# Side-chain swaps in a minibinder against a polyketide cyclase

The target is a polyketide cyclase from Actinomycetes.

Target sequence: MNGQPGATREFTIVRELEAPRELVFRAWTDPEHLTRWFGPRGCSTPRASIATDVRPGGTWRATMVLDETGQEFPTGGFYLEVREPERLVLTWREPGGDDESVVTVVLADLGEGRTAMTFHQAGFTTEETRRGVHEGWSSAFDRLCEHVTDPEGKSA

Starting binder sequence: SKHLSMEEKRARIRELIARGAGSFLHAFSAITILLNLDDEDMPDEELQRYLEAVEKAAEELEEAAQQ

Backbone model:
């Protein structure tokens, strides 16, 4: 596939998380968790901006805010598959364009209260978008790791 | 743009995204670009790629405004 649209522009991130799958799944689906980790470091995702209807066909929304400027980045989509506590599939659509990508999250039990998270996103129309989104999720997953290790922590 | 200093490129990127080009980029891409602009060690080639991506988004914004 030579620069083709759709599935050929994609990436996968694998992380081991020090939390059971049930907590990781809640971190992905519960607005009270999402507000603590969603978005690259340097962003905030206000709780009031987050809505999740966690079922096939249900919508999700969140607005990330860049901490240093207050600039807002609204985003959203639909859930395609919801299989708690091990699998979540959702769409991601930008408000300005027609681009739509698909996120797949798979959670495998590693035992001893640990989870292997496999994150996959596909459907990017450009390589620059794929690269930027990959960087953004890598940063966000550092926050996810911190959050699920200390869910009572100081972040709001 | 090929004659802009690195600081001029950073300012241009910030300006275009603030004026609405960010709505034609994936939110994570726009945020990542803006956050990485503070890296004084960024190679000029990478900064140039950011500028080109943001300028393309700004062209899309202009086209949408014309119908």
């Amino acid at each position: 596939m030579n620069g083709q649209p759709g599935a050929t522009r994609e990436f996968t991130i694998v992380r081991e998380l020090e939390a059971p799958r049930e907590l990781v799944f809640r971190a992905w689906t519960d607005p009270e968790h999402l507000t603590r980790w969603f978005g690259p470091r340097g962003c905030s995702t206000p709780r009031a901006s987050i809505a999740t209807d966690v079922r096939p066909g249900g919508t999700w929304r969140a607005t990330m805010v860049l901490d240093e400027t207050g600039q807002e980045f609204p985003t959203g989509g639909f859930y395609l598959e919801v299989r708690e506590p091990e699998r979540l599939v959702l769409t991601w659509r930008e408000p300005g364009g027609d681009d739509e990508s698909v996120v797949t999250v798979v959670l495998a039990d590693l035992g001893e209260g640990r989870t292997a998270m496999t994150f996959h996103q596909a459907g990017f129309t450009t390589e620059e978008t794929r690269r930027g989104v990959h960087e953004g999720w890598s940063s966000a997953f550092d926050r996810l790791c911190e959050h699920v290790t200390d869910p009572e922590g100081k972040s709001a | 743009s090929k004659h802009l200093s690195m600081e001029e490129k950073r300012a241009r990127i910030r300006e275009l995204i603030a004026r609405g080009a960010g709505s034609f980029l994936h939110a994570f891409s726009a945020i990542t670009i803006l956050l990485n602009l503070d890296d004084e060690d960024m190679p000029d080639e990478e900064l140039q790629r950011y500028l080109e991506a943001v300028e393309k988004a700004a062209e899309e914004l202009e086209e949408a405004a014309q119908q």

All structures and effects on binding described here are computed, not measured.

## The binder loop and its flanking helices

The first variant swaps binder histidine 26 to asparagine, and the predicted effect is positive. This loop histidine hydrogen-bonds to target Trp92 and Glu94; asparagine gives up those bonds but still rests against Trp92 and Val133. Binder Phe28 gains contact with target Phe38 and Ala140, so the smaller residue may let the adjoining helix settle differently. This becomes the running best.

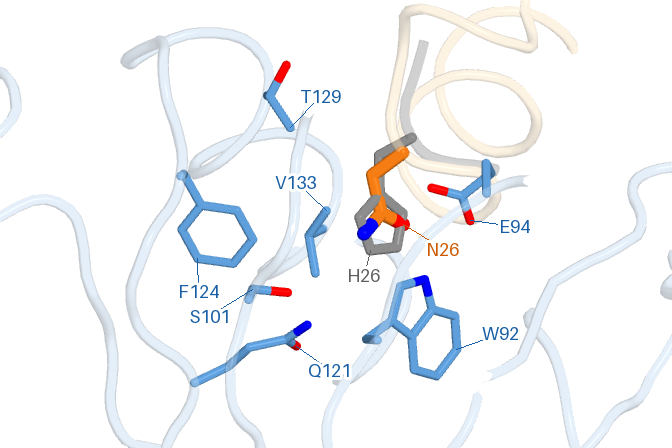
Histidine 26 to asparagine near target Trp92, Glu94 and Val133, with the old side chain gray, the new one orange and target residues blue. The close-ups each come from a single predicted structure, whose polar contacts are dashed; a bond that most other predictions lack is treated as absent in the text.

Changing serine 23 to valine is predicted to diminish binding. Either residue only grazes the target loop around Pro95, but with valine, binder Asn26 shifts from target Trp92 to Glu94 and binder Phe28 loses target Ala140. The cost may therefore be indirect, and Ser23 stays.

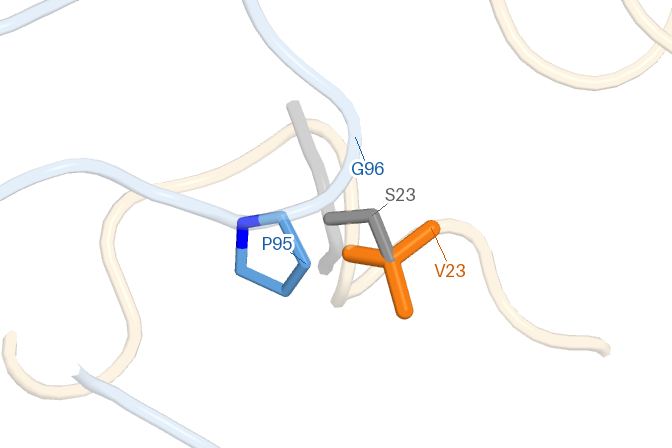
Serine 23 to valine beside target Pro95 and Gly96.

Swapping phenylalanine 24 to lysine together with alanine 53 to phenylalanine gives a predicted gain. Lys24 forms a salt bridge with target Asp98, which the old ring hardly reaches, while position 53, in the binder's third helix, keeps its contact with target Glu128. Either swap could be responsible, and both are carried forward.

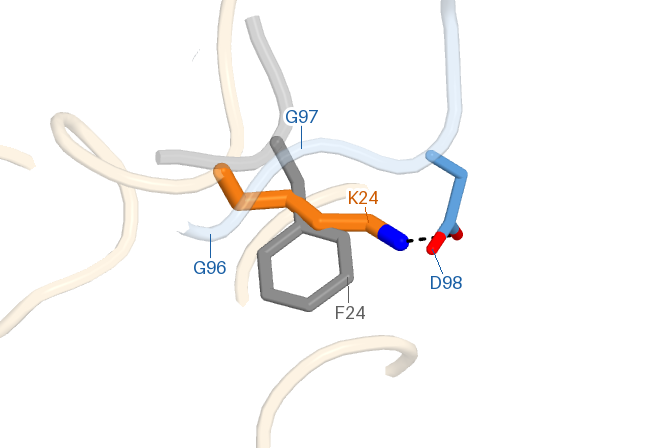
Phenylalanine 24 to lysine beside target Gly96, Gly97 and Asp98.

A variant combining alanine 18 to threonine, alanine 27 to arginine and aspartate 38 to tyrosine is predicted to bind more weakly. Arg27 adds a salt bridge to target Glu94, Tyr38 lies against target Glu68, and Thr18 stays peripheral. However, the hydrogen bonds from binder Ile17 to target Gln71 and from binder Thr32 to target Gly132 disappear. The new contacts may come at the expense of the existing fit, and none of the swaps is kept.

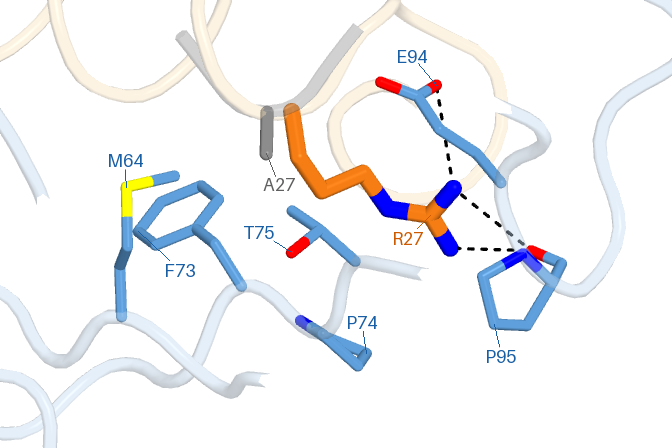
Alanine 27 to arginine among target Phe73, Pro74, Thr75, Glu94 and Pro95.

Pairing isoleucine 17 to alanine with lysine 24 to arginine brings a large predicted loss. In the first helix, Ala17 keeps the backbone hydrogen bond to target Gln71 but no longer reaches target Phe73. Arg24, though still positive, loses the salt bridge to target Asp98. Their shares of the loss cannot be separated, and both are dropped.

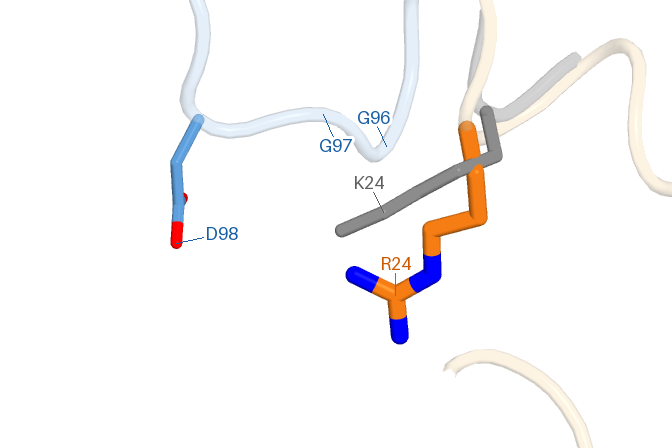
Lysine 24 to arginine near target Gly96 and Asp98.

For glycine 22 to alanine, the predicted effect is negative. Alanine makes fuller contact with target Phe73, so the contacts do not explain the loss. Glycine, which is retained, may permit a loop conformation that alanine strains.

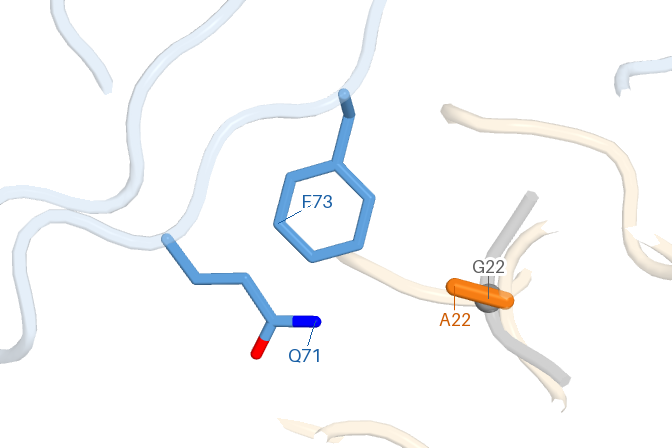
Glycine 22 to alanine next to target Gln71 and Phe73.

Methionine 6 to proline is predicted to be tolerated, leaving binding about the same. Neither residue makes a lasting target contact from this site in the first helix. The running best keeps methionine.

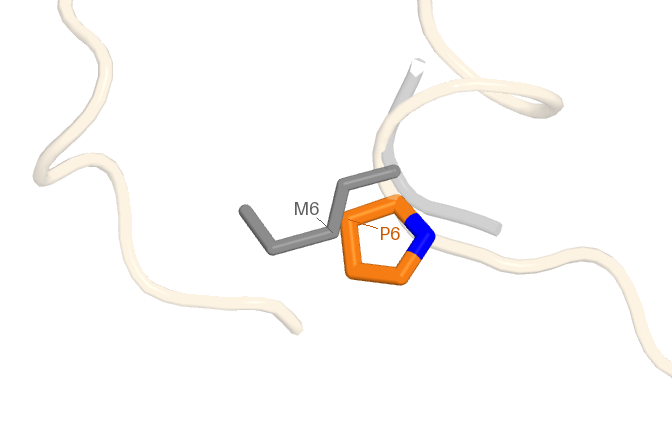
Methionine 6 to proline, with no target residue close enough to be drawn.

## The central helix and its surroundings

Together, arginine 19 to lysine, leucine 25 to methionine and phenylalanine 28 to leucine are predicted to boost binding. Lys19 has no stable target contact, and Met25 only brushes target Glu94. Leu28, in the central second helix, occupies the hydrophobic pocket of target Pro40, Met64, Trp92, Val133 and Trp137, without the old ring's reach to Gly136 and Ala140. Binder Phe53 gains target Thr129, while binder Lys24 loses its salt bridge. Leucine may fit the pocket more easily, though its effect is not isolated. All three swaps enter the running best.

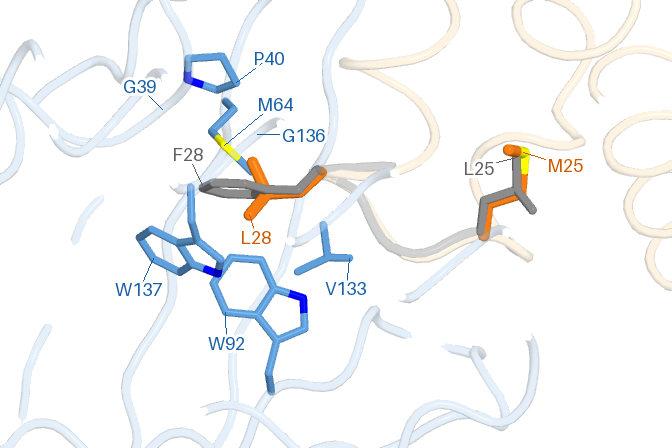
Phenylalanine 28 to leucine and leucine 25 to methionine, with target Pro40, Met64, Trp92, Val133 and Trp137.

Serine 29 to asparagine with leucine 35 to proline is predicted to be highly damaging. In the running best, Ser29 touches target Thr129 and Leu35 covers target Pro40 and Leu66. The variant cannot be placed reliably on the target and is discarded. Proline, which lacks a backbone amide hydrogen, may disrupt the helix, although Asn29 could also contribute.

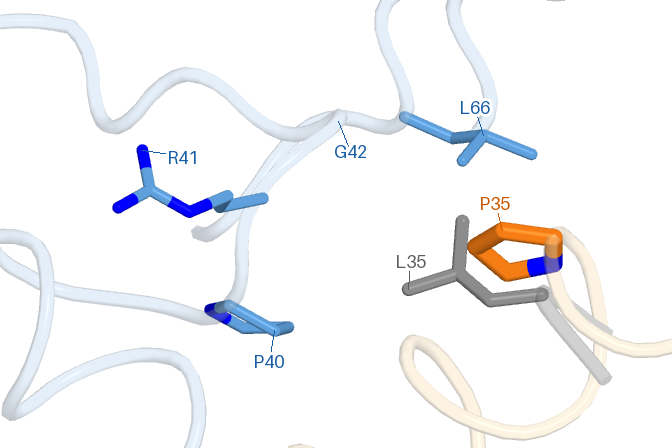
Leucine 35 to proline near target Pro40, Arg41, Gly42 and Leu66.

On its own, aspartate 38 to isoleucine produces a large predicted loss. Asp38 sits near target Glu68, so removing its negative charge might seem helpful, yet the variant has no dependable binding arrangement. The contacts offer no explanation, and aspartate stays.

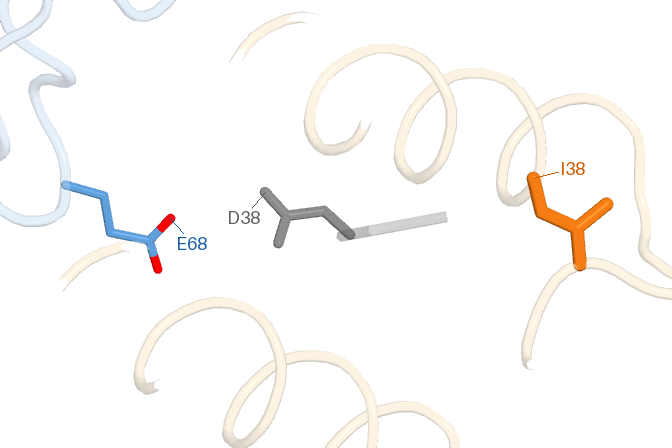
Aspartate 38 to isoleucine near target Glu68, with the variant laid onto the earlier design's pose.

With phenylalanine 53 to glutamine, the predicted effect is neutral. Glutamine keeps the contact with target Glu128 and loses that with Thr129, suggesting that an aromatic ring is not essential here. The running best retains Phe53.

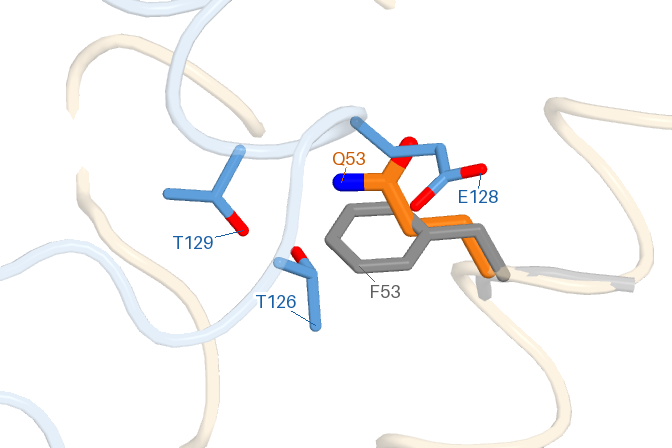
Phenylalanine 53 to glutamine beside target Thr126, Glu128 and Thr129.

Combining isoleucine 17 to phenylalanine, alanine 27 to proline and leucine 28 to phenylalanine is predicted to diminish binding. Phe17 loses the hydrogen bond to target Gln71 and the contact with target Phe73. Pro27 lacks alanine's backbone hydrogen bond to target Glu94, as expected of a residue that cannot donate one. Wider pocket contacts from Phe28 and a new bond from binder Asn26 to Glu94 apparently do not compensate, and the variant is set aside.

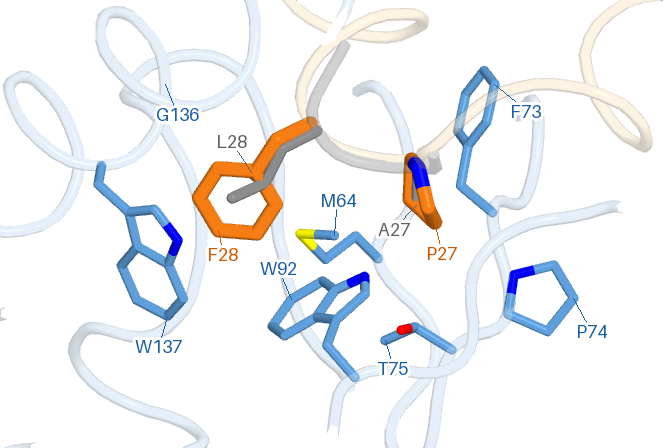
Leucine 28 to phenylalanine and alanine 27 to proline among target Met64, Phe73, Trp92 and Trp137.

The variant with alanine 30 to leucine and isoleucine 31 to lysine is predicted to bind far more weakly. Ala30 ordinarily lies against target Phe73, and Ile31 against target Pro40, Cys43, Met64 and Phe73. No trustworthy placement emerges after the swaps, so crowding by leucine and burial of lysine's charge are only plausible causes. Neither is kept.

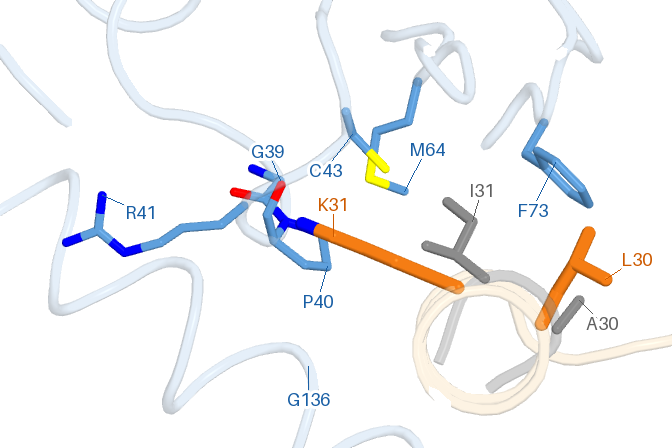
Isoleucine 31 to lysine and alanine 30 to leucine, laid onto the earlier design's pose near target Pro40, Cys43, Met64 and Phe73.

## The hydrophobic pocket and its rim

A predicted loss follows from leucine 28 to phenylalanine with phenylalanine 53 to leucine. Phe28 extends to target Gly39 and Gly136, while Leu53 only skims target Glu128 and Thr129, and binder Asn26 also loses Thr129. A tighter squeeze in the pocket or looser contact at its rim could be responsible. The running best is unchanged.

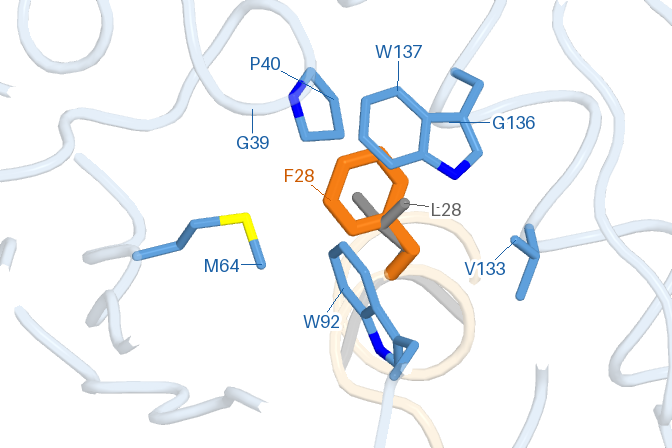
Leucine 28 to phenylalanine among target Gly39, Pro40, Met64, Trp92, Gly136 and Trp137.

The predicted effect of asparagine 26 to glutamine, aspartate 38 to glutamate and phenylalanine 53 to tyrosine is negative. Gln26 additionally reaches target Glu94 and Phe124, Tyr53 hydrogen-bonds to target Thr129, and Glu38 remains near the like charge of target Glu68. These contacts do not account for the loss, and the swaps are dropped.

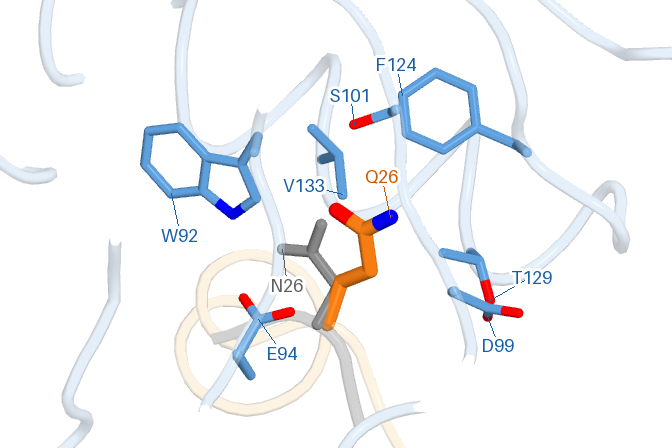
Asparagine 26 to glutamine near target Glu94, Phe124, Thr129 and Val133.

Alanine 27 to tryptophan is predicted to be severely damaging. Tryptophan preserves alanine's contacts with target Phe73 and Glu94, but binder Ile17 and Ala30 both lose Phe73. The bulky ring probably displaces them, a cost that the restored salt bridge from binder Lys24 to target Asp98 does not offset. Ala27 stays.

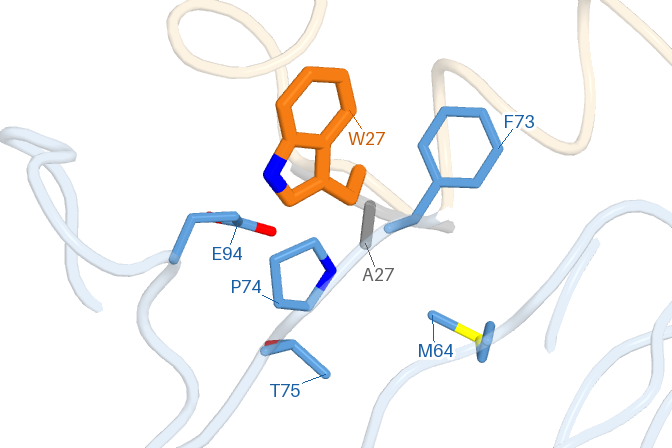
Alanine 27 to tryptophan beside target Met64, Phe73 and Glu94.

Swapping leucine 28 to tyrosine and phenylalanine 53 to aspartate is predicted to diminish binding sharply. Tyr28 hydrogen-bonds to the backbone of target Gly39 but brings a larger, more polar group into the hydrophobic pocket. Asp53 puts a negative charge beside target Glu128. Either could be costly, and neither is carried forward.

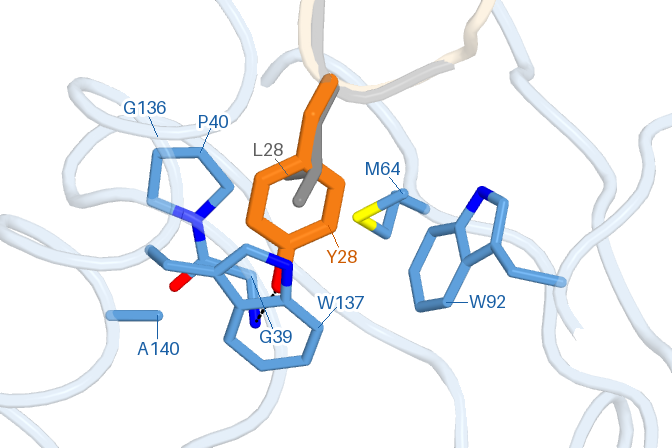
Leucine 28 to tyrosine among target Gly39, Pro40, Met64, Trp92 and Trp137.

Isoleucine 31 to valine, leucine 34 to phenylalanine and leucine 35 to lysine together give a large predicted loss. All three new residues touch target Leu66, but Val31 loses target Met64, Phe34 loses target Phe73, and Lys35 loses target Pro40. This face of the helix seems to match the nonpolar surface less well, and the running best stands.

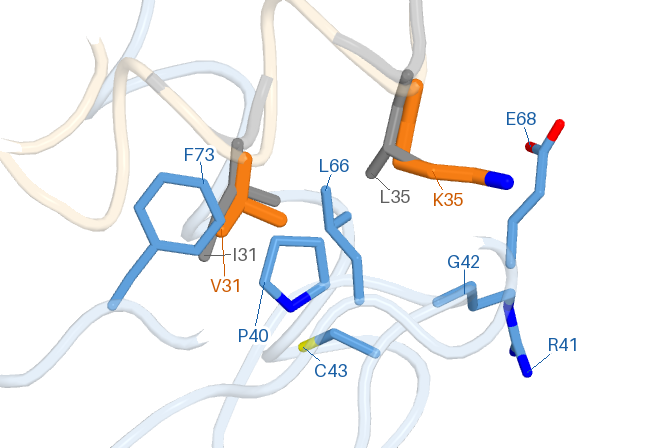
Isoleucine 31 to valine and leucine 35 to lysine near target Pro40, Gly42, Cys43, Leu66 and Phe73.

With asparagine 36 to tyrosine, the design is predicted to bind more weakly. A hydrogen bond to target Glu135 gives way to simple packing, and binder Thr32 loses its bond to the backbone of target Gly132. This edge appears to suit a small hydrogen-bond donor, so Asn36 is retained.

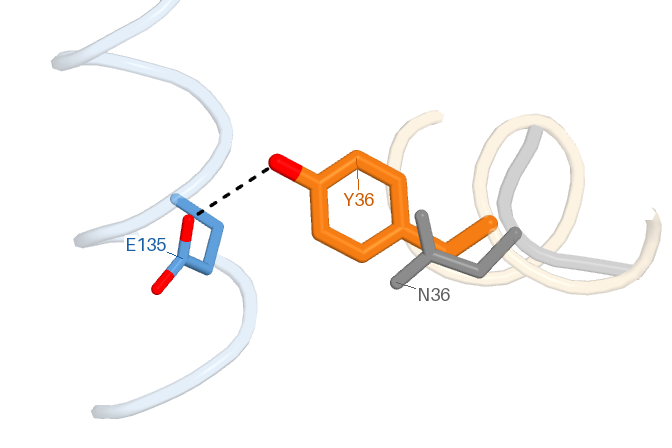
Asparagine 36 to tyrosine beside target Glu135.

## The whole interface

The best design overall carries histidine 26 to asparagine, phenylalanine 24 to lysine, alanine 53 to phenylalanine, arginine 19 to lysine, leucine 25 to methionine and phenylalanine 28 to leucine. It is predicted to bind far more tightly than the starting design, and its interface is modelled with confidence.

Final binder sequence: SKHLSMEEKRARIRELIAKGAGSKMNALSAITILLNLDDEDMPDEELQRYLEFVEKAAEELEEAAQQ

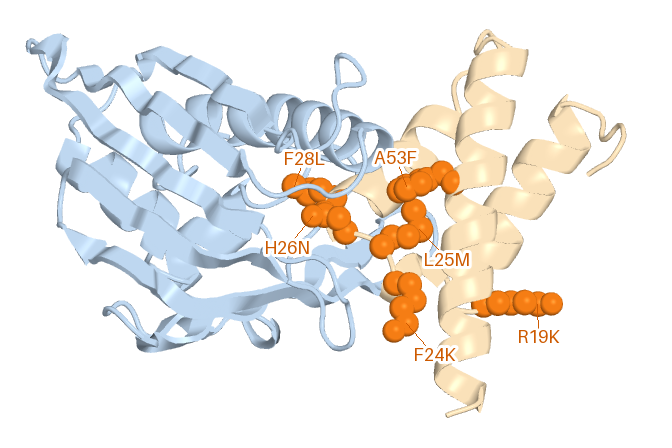
The final complex, with the target pale blue, the binder pale orange and side chains that differ from the start as orange spheres.

The predictions favor a central binder helix that presents aliphatic side chains, Leu28, Ile31, Leu34 and Leu35, to the nonpolar surface around target Pro40, Met64, Leu66, Phe73 and Trp92. Near Phe73, they favor binder Ile17 alongside the small Gly22, Ala27 and Ala30. Compact polar binder residues suit the rim: Asn26 against target Val133, Thr32 bonded to target Gly132, and Asn36 bonded to target Glu135. Binder position 53 accepts phenylalanine or glutamine, while Ser23 and Asp38 fare better than the branched hydrophobic residues tried there.

The predictions disfavor bulk at binder positions 27 and 36, even when it brings new contacts. On the less certain evidence of combined swaps, they also argue against aromatic rings at position 28, proline in the central helix, lysine on its hydrophobic face, and an acidic residue next to target Glu128.